The target is the YjbR protein from Actinomycetes.

Target sequence: MGTAMTWSEIEAFLLGFPDTEASTSWGMPGVKTGGRLVAWWRDQDDSPGCVAFKVDRAELDGLVEDSSTPYFTIEHFRKFDSNAVLVRPEDVDPDELREMLTDAWLVTAKPTVRKAWLAEHGDGG

Starting nanobody, numbered sequentially along the chain: QLQLVESGGGLVQAGGSMRLSCAASRNPWHMTMGWHRQAPGKQRELVAKILSYRTAAADSVKGRFTISRDNTKNTVYLQMNSLKVEDTAVYYCAAIFPHRSFLYWGQGTQVTVSS

Folding the sequences together gives this model.
Amino acid sequence: MGTAMTWSEIEAFLLGFPDTEASTSWGMPGVKTGGRLVAWWRDQDDSPGCVAFKVDRAELDGLVEDSSTPYFTIEHFRKFDSNAVLVRPEDVDPDELREMLTDAWLVTAKPTVRKAWLAEHGDGG
Amino acid sequence: QLQLVESGGGLVQAGGSMRLSCAASRNPWHMTMGWHRQAPGKQRELVAKILSYRTAAADSVKGRFTISRDNTKNTVYLQMNSLKVEDTAVYYCAAIFPHRSFLYWGQGTQVTVSS
Repeated sequence: MGTAMTWSEIEAFLLGFPDTEASTSWGMPGVKTGGRLVAWWRDQDDSPGCVAFKVDRAELDGLVEDSSTPYFTIEHFRKFDSNAVLVRPEDVDPDELREMLTDAWLVTAKPTVRKAWLAEHGDGG
Repeated sequence: QLQLVESGGGLVQAGGSMRLSCAASRNPWHMTMGWHRQAPGKQRELVAKILSYRTAAADSVKGRFTISRDNTKNTVYLQMNSLKVEDTAVYYCAAIFPHRSFLYWGQGTQVTVSS
């Protein structure tokens, strides 16, 4: 794998998408789109050194239950039925993480913003 | 393990249309789902793929083939329009993590386009 992404790099990457802003939620730095969290740095006892990010709910169970992936959940996320997953950036290829973060923004973005972005950046079209 | 079963192939006239289906034995949506094809004497090549909101298609099929999915049926589709003789191949469904060596293949379905 290449060099792991830092939170600063993750934040900068996500801020390149439309309708995004840096935020702080419960003392954790994050990125929002349309007022909703896309990703945040969750360095807590149950997730040391992790980025949390949103996923499509259709993908959630597979990501956290498939032992071949580095993505996981925690009791707190399960208790609140969160559509976010956790990963240590050193446990994932940086190019894969950029793909996952792109999808995190897409699933969280307002429908009109998502549609405009996909029309411009979709299937090479 | 995940099983993938293709259906919908067969014989079609050039200029015609056909829809392939790929049924997964369990929820596959955390993986990139895709269609590949292998023509006689050629290497297997990617045709189209889908993950979440994003799709991609090979240049040779852009504008003619559309990949889609039905989350309620664990099923991926390939809608093939304006078919050409050159599209003749065995079409395979795949589920893959591109940055890992982990992938699943179906048995394939033959598509034959006659002039």

All structures and outcomes described here are computed predictions, and none has been checked by experiment.

The starting nanobody serves as the current lead, and the first mutant is Asn27Phe + Arg100Tyr. Asn27, in CDR1, hydrogen-bonds to the backbone of target Ala58, while Arg100, in CDR3, rests on target Thr69 and forms a salt bridge with Glu96. With these substitutions, the binder is predicted to grip the target worse. No reliable pose emerges, so the new contacts are unknown. Losing either polar interaction could be responsible.

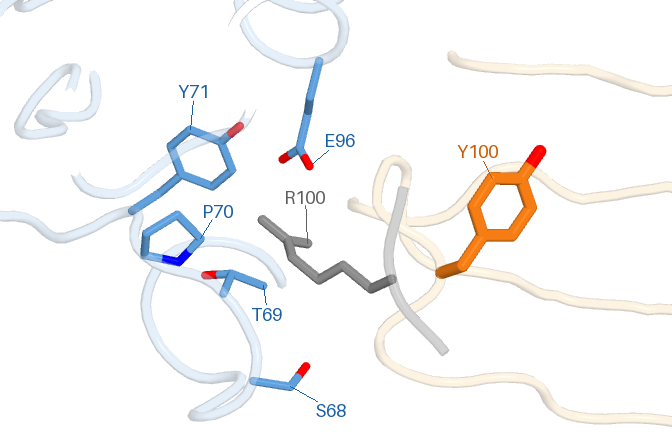
Arg100Tyr is overlaid on the lead's pose near target Thr69 and Glu96, with the old side chain gray, the new one orange and target residues blue. Each close-up shows one of several predicted models, with close polar atoms joined by dashes; some don't hold up in repeat predictions, and the text doesn't count them.

His99Val changes a CDR3 histidine that lies against target Glu96. The computed verdict is reduced binding. The mutant cannot be placed with confidence, but a short, nonpolar valine is plausibly a poor partner for a carboxylate.

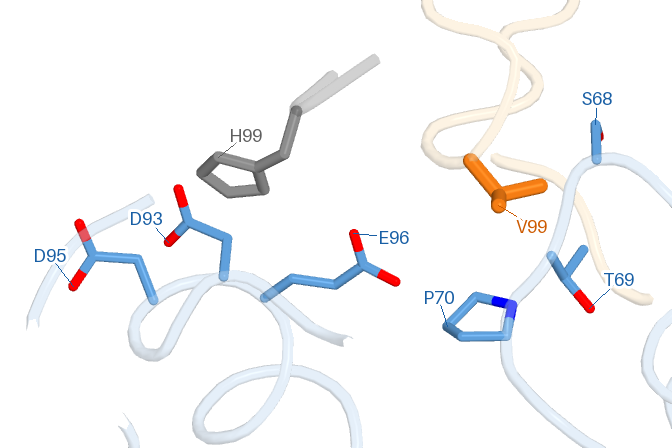
His99Val is superposed on the lead's pose beside target Asp93, Asp95 and Glu96.

Leu51Tyr + Arg54Asn alters CDR2. Leu51 only grazes target Glu59 and Asp103. Arg54 forms salt bridges with target Glu99 and Asp103, hydrogen-bonds to the Glu99 backbone, and lies along Thr102 and Leu106. The prediction flags a possible loss of affinity. There is no dependable pose to inspect. Asparagine lacks arginine's charge and reach, which makes it a suspect, though the tyrosine may contribute too.

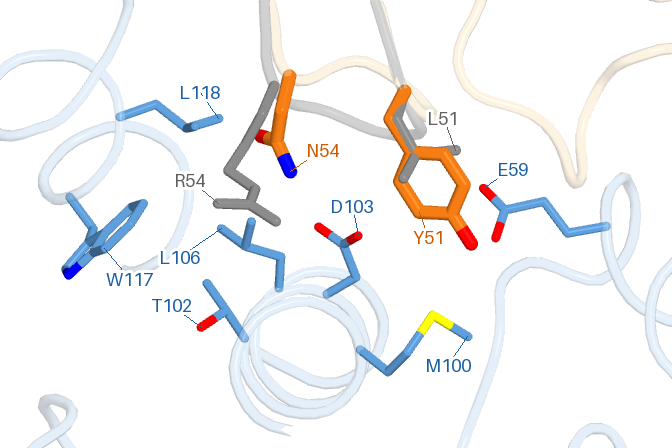
Leu51Tyr + Arg54Asn is laid onto the lead's pose near target Glu59, Thr102, Asp103 and Leu106.

Arg54Tyr replaces only that arginine, the partner of target Glu99 and Asp103. Its predicted effect on binding is strongly negative. The tyrosine's position is uncertain, but the likely lesson is that a neutral ring cannot stand in for a flexible cation between acidic side chains.

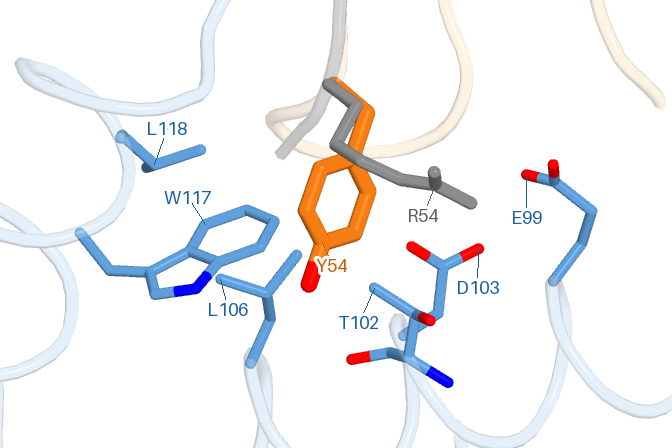
Arg54Tyr is overlaid on the lead's pose among target Glu99, Thr102, Asp103 and Leu106.

His30Phe + Tyr53Ser spans CDR1 and CDR2. His30 nestles against target Glu59, Gly62 and Leu63 and hydrogen-bonds to Asp66, while Tyr53 covers a helical patch of target Leu106, Val107, Arg114 and Leu118. This mutant's modelled binding falls far short of the current lead's, and its pose is unresolved. Serine probably leaves a largely hydrophobic patch uncovered, and phenylalanine cannot make histidine's hydrogen bond, but the costs cannot be separated.

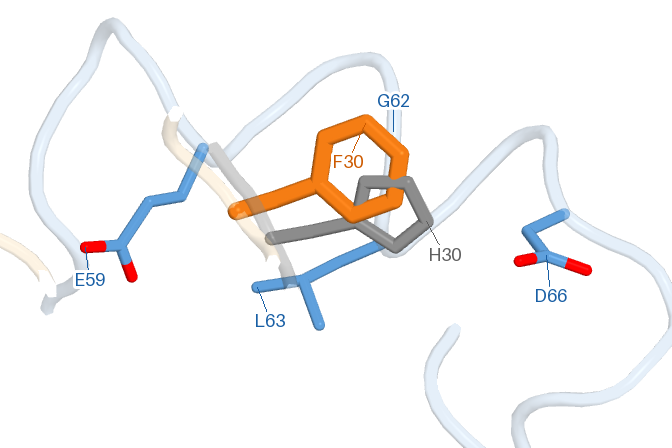
His30Phe is superposed on the lead's pose beside target Glu59, Gly62, Leu63 and Asp66.

His30Val changes just the histidine that touches the target's Glu59 to Leu63 stretch and Asp66. With valine here, the binder is expected to grip the target far worse. No convincing pose is found. The site presumably favors a side chain that can both lie against the helix and offer a hydrogen bond, and valine is shorter and has no polar group.

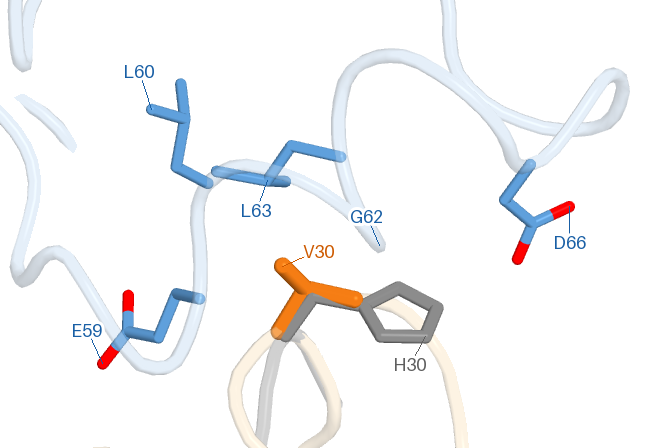
His30Val is laid onto the lead's pose near target Glu59, Gly62, Leu63 and Asp66.

Phe97His swaps the CDR3 ring that leans on Thr69, in a target loop. The predicted verdict is sharply reduced binding, with no trustworthy pose. That modest contact hardly explains so large a loss. The phenylalanine may also support the shape of CDR3 in a way that a smaller, more polar ring cannot.

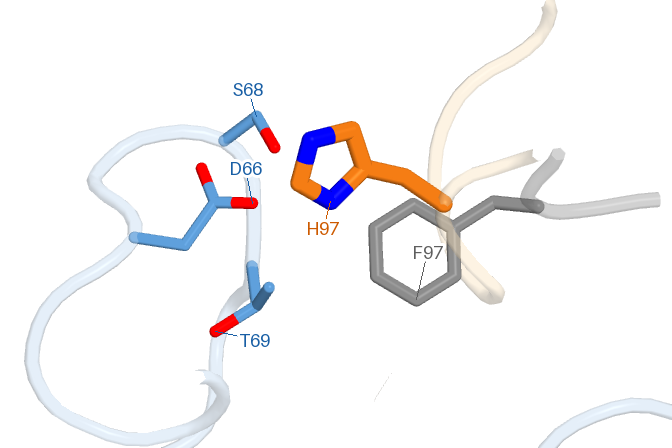
Phe97His is overlaid on the lead's pose next to target Asp66, Ser68 and Thr69.

Ser52Asn enlarges a CDR2 residue that just brushes target Asp56, Glu59 and Asp103. The computed flag is a possible affinity loss. The new contacts cannot be read reliably, though there may be little room among these carboxylates for anything larger than serine.

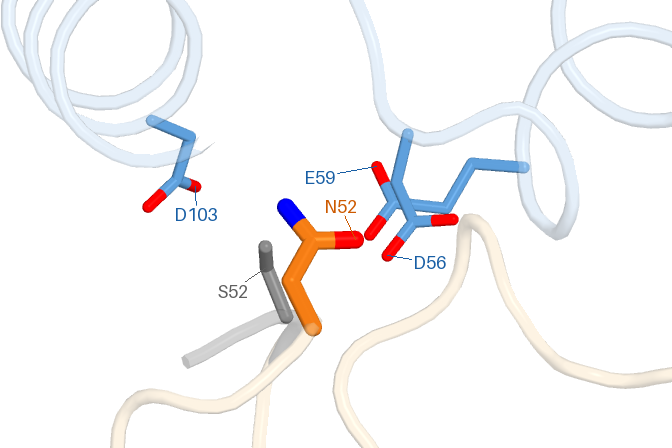
Ser52Asn is superposed on the lead's pose among target Asp56, Glu59 and Asp103.

His30Met + Arg54His replaces both the hydrogen-bond partner of target Asp66 and the arginine paired with target Glu99 and Asp103. The modelled effect on binding is strongly negative, and the placement is uncertain. Methionine lacks the polar ring, and histidine is shorter than arginine and mostly uncharged. Each position has already proved sensitive alone, so both may contribute.

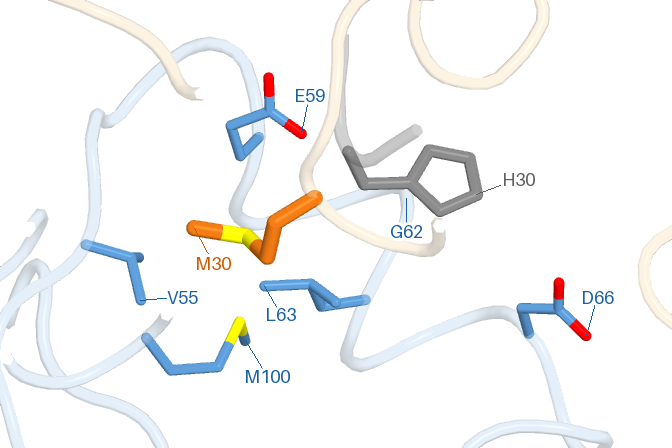
His30Met is shown with target Glu59, Gly62, Leu63 and Asp66.

Thr55Lys changes a CDR2 residue in only glancing contact with target Asp123. This mutant's predicted binding underperforms the current lead's by a wide margin. No firm pose results, and the contacts do not explain the loss, since a lysine near an aspartate looks reasonable. Perhaps the branched threonine helps hold the CDR2 turn.

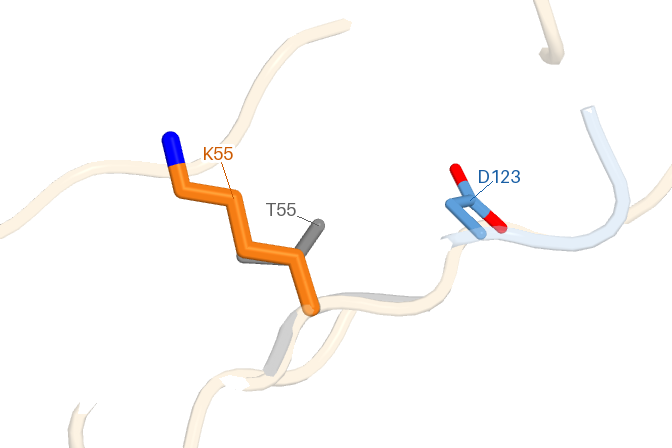
Thr55Lys is laid onto the lead's pose near target Asp123.

His30Phe + Arg100Glu exchanges the histidine bonded to target Asp66 and the arginine paired with target Glu96. With this combination, the binder is predicted to grip far worse, and it has no well-defined pose. Glutamate could repel target Glu96, but every mutant lacking His30 has fared badly, so the charge reversal need not be the cause.

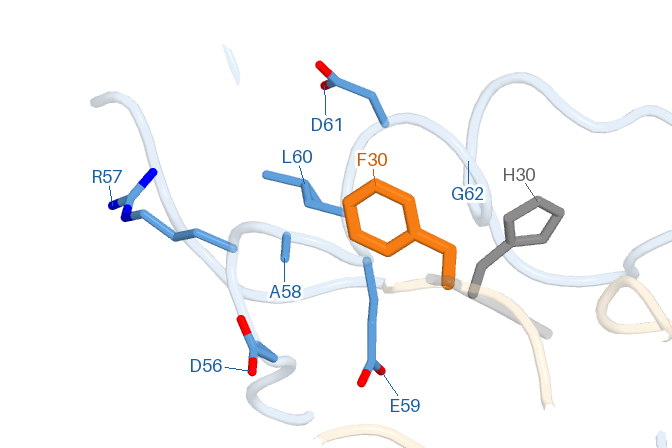
His30Phe is overlaid on the lead's pose along target Asp56 through Gly62.

Ser52Arg + Arg100His changes the serine that skims target Asp56, Glu59 and Asp103, along with the arginine on target Thr69 and Glu96. The computed verdict is greatly reduced binding. The geometry is again in doubt. Crowding at binder position 52 would fit the asparagine result, despite arginine's complementary charge, although His100 may share the blame.

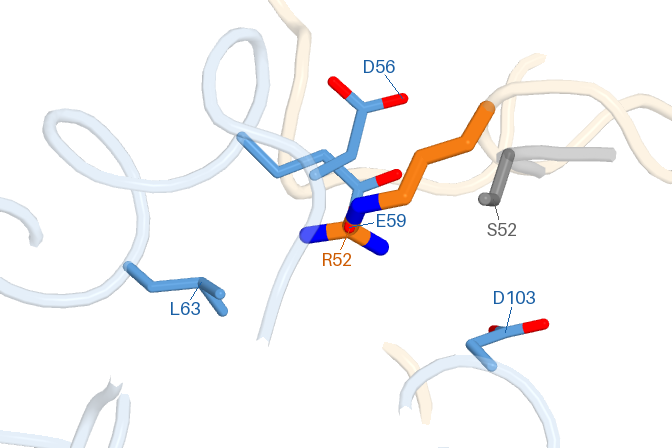
Ser52Arg is superposed on the lead's pose near target Asp56, Glu59, Leu63 and Asp103.

Arg100Ile alters only that CDR3 arginine, with its contact to target Thr69 and its salt bridge to Glu96. The prediction flags possibly no change in affinity, and the starting design remains the current lead. The binder adopts a different pose, in which Ile100 lightly touches target Leu118 and Gly122. Arg100 may therefore be dispensable, but this does not show that isoleucine suits the original site.

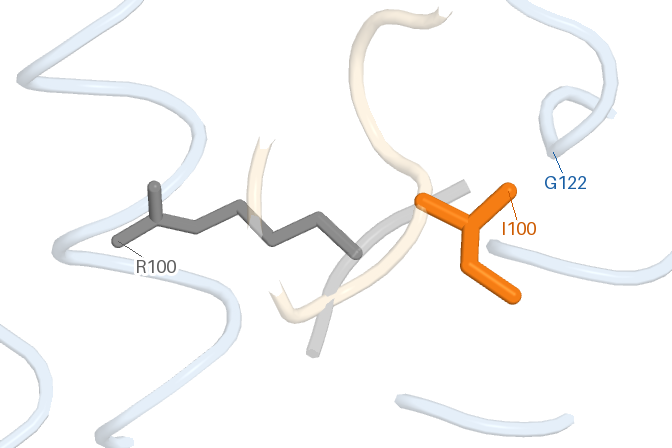
Arg100Ile is shown near target Gly122, with the earlier binder laid onto the mutant's pose.

Ala57His changes a CDR2 alanine that scarcely reaches target Asp123. The predicted effect on binding is positive, and this mutant becomes the current lead. His57 presses against Asp123 and hydrogen-bonds to it, with backbone hydrogen bonding as well. A longer, polar side chain seems to close the gap to the target's C-terminal tail.

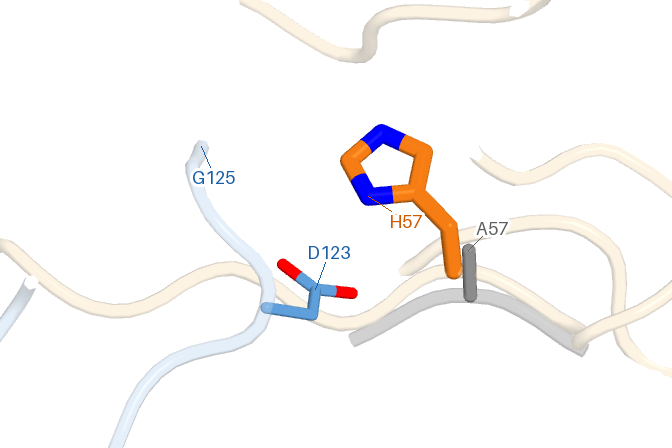
Ala57His is shown beside target Asp123 and Gly125.

His99Arg + Phe102Gln is made in CDR3 with His57 retained. In the current lead, His99 lies against target Asp95 and Glu96, and Phe102 has no consistent contact with the target. The mutant's modelled binding outperforms the current lead's, so both substitutions are carried forward. Arg99 rests against target Asp93 and Glu96, and Gln102 hydrogen-bonds to target Asp66. A cation probably suits this acidic patch even though no salt bridge appears, and the amide supplies a polar contact that phenylalanine could not. Either or both may account for the gain.

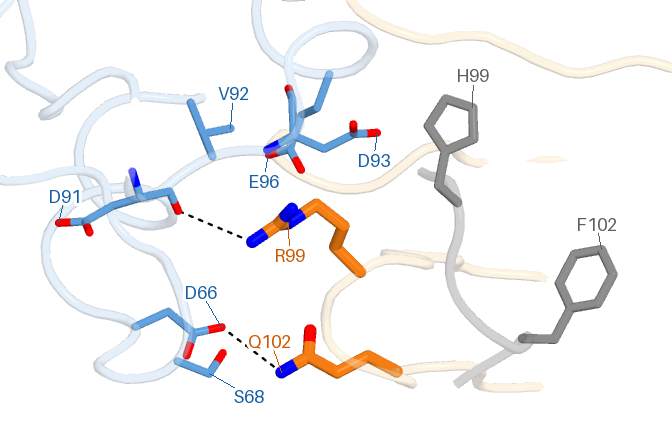
His99Arg + Phe102Gln is shown near target Asp66, Asp93 and Glu96, with the earlier binder laid onto the mutant's pose.

Leu51Phe, added to that design, changes the CDR2 leucine at the fringe of target Glu59 and Asp103. With it, the binder is predicted to grip the target better, making this the current lead. Phe51 now sits firmly against both residues, probably because the broader ring fills space that leucine leaves open. Elsewhere, binder His30 settles against target Asp66, while binder Gln102 loses its hydrogen bond to Asp66 and binder Lys62 loses contact with target Asp123. Tyrosine at position 51 was tried only alongside Arg54Asn, so that earlier loss is no firm evidence against a ring here.

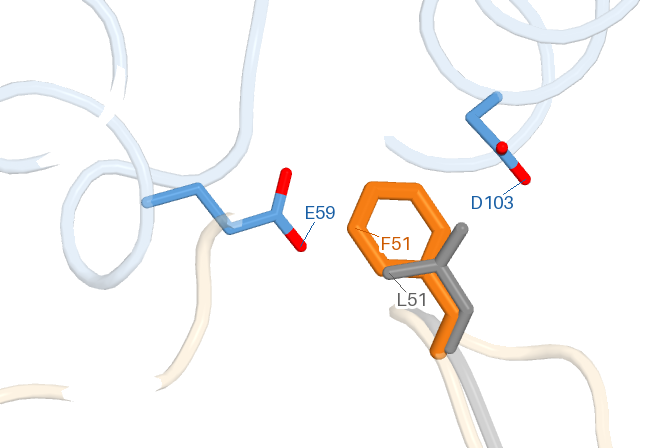
Leu51Phe is shown with target Glu59 and Asp103.

The best design overall carries Leu51Phe + Ala57His + His99Arg + Phe102Gln. It ranks far above the start in predicted binding, and its interface is modelled with confidence.

Final sequence: QLQLVESGGGLVQAGGSMRLSCAASRNPWHMTMGWHRQAPGKQRELVAKIFSYRTAHADSVKGRFTISRDNTKNTVYLQMNSLKVEDTAVYYCAAIFPRRSQLYWGQGTQVTVSS

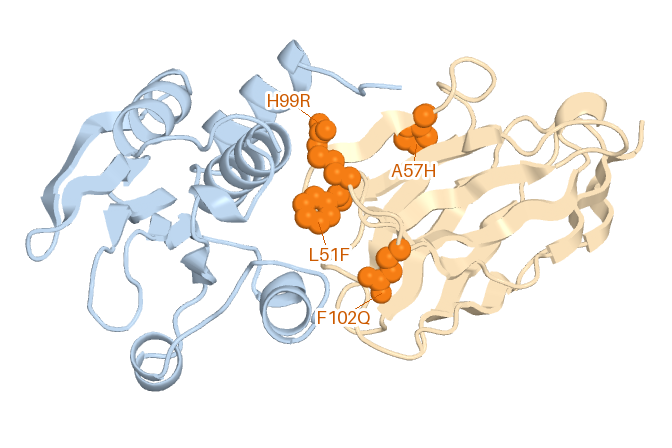
The whole final complex is shown with the target pale blue, the binder pale orange and the side chains that differ from the start as orange spheres.

Against this largely acidic surface, the predictions favor a binder anchored by Arg54, whose long cationic side chain pairs with target Glu99 and Asp103, and by His30, whose polar ring lies on target Gly62 and Leu63 and hydrogen-bonds to Asp66. They favor phenylalanine at binder position 97, against target Thr69, and at 51, against target Glu59 and Asp103, along with a hydrogen-bonding histidine at 57 for target Asp123. Binder Arg99 and Gln102 are supported as a pair, the former ending up against target Asp95 and Glu96 and the latter bonded to target Ser68. Binder Tyr53 covers target Leu106, Val107 and Arg114 and seems worth keeping, though it was never changed alone. Binder Arg100 retains its salt bridge to target Glu96, but the case for needing it is weaker.

The predictions argue against nonpolar replacements for binder His30, removing the charge at 54, histidine at 97, valine at 99 and larger side chains at 52. They also give no support to adding positive charge simply because the target is acidic: lysine in place of binder Thr55 fares far worse, so charge appears to help only where the side chain also fits.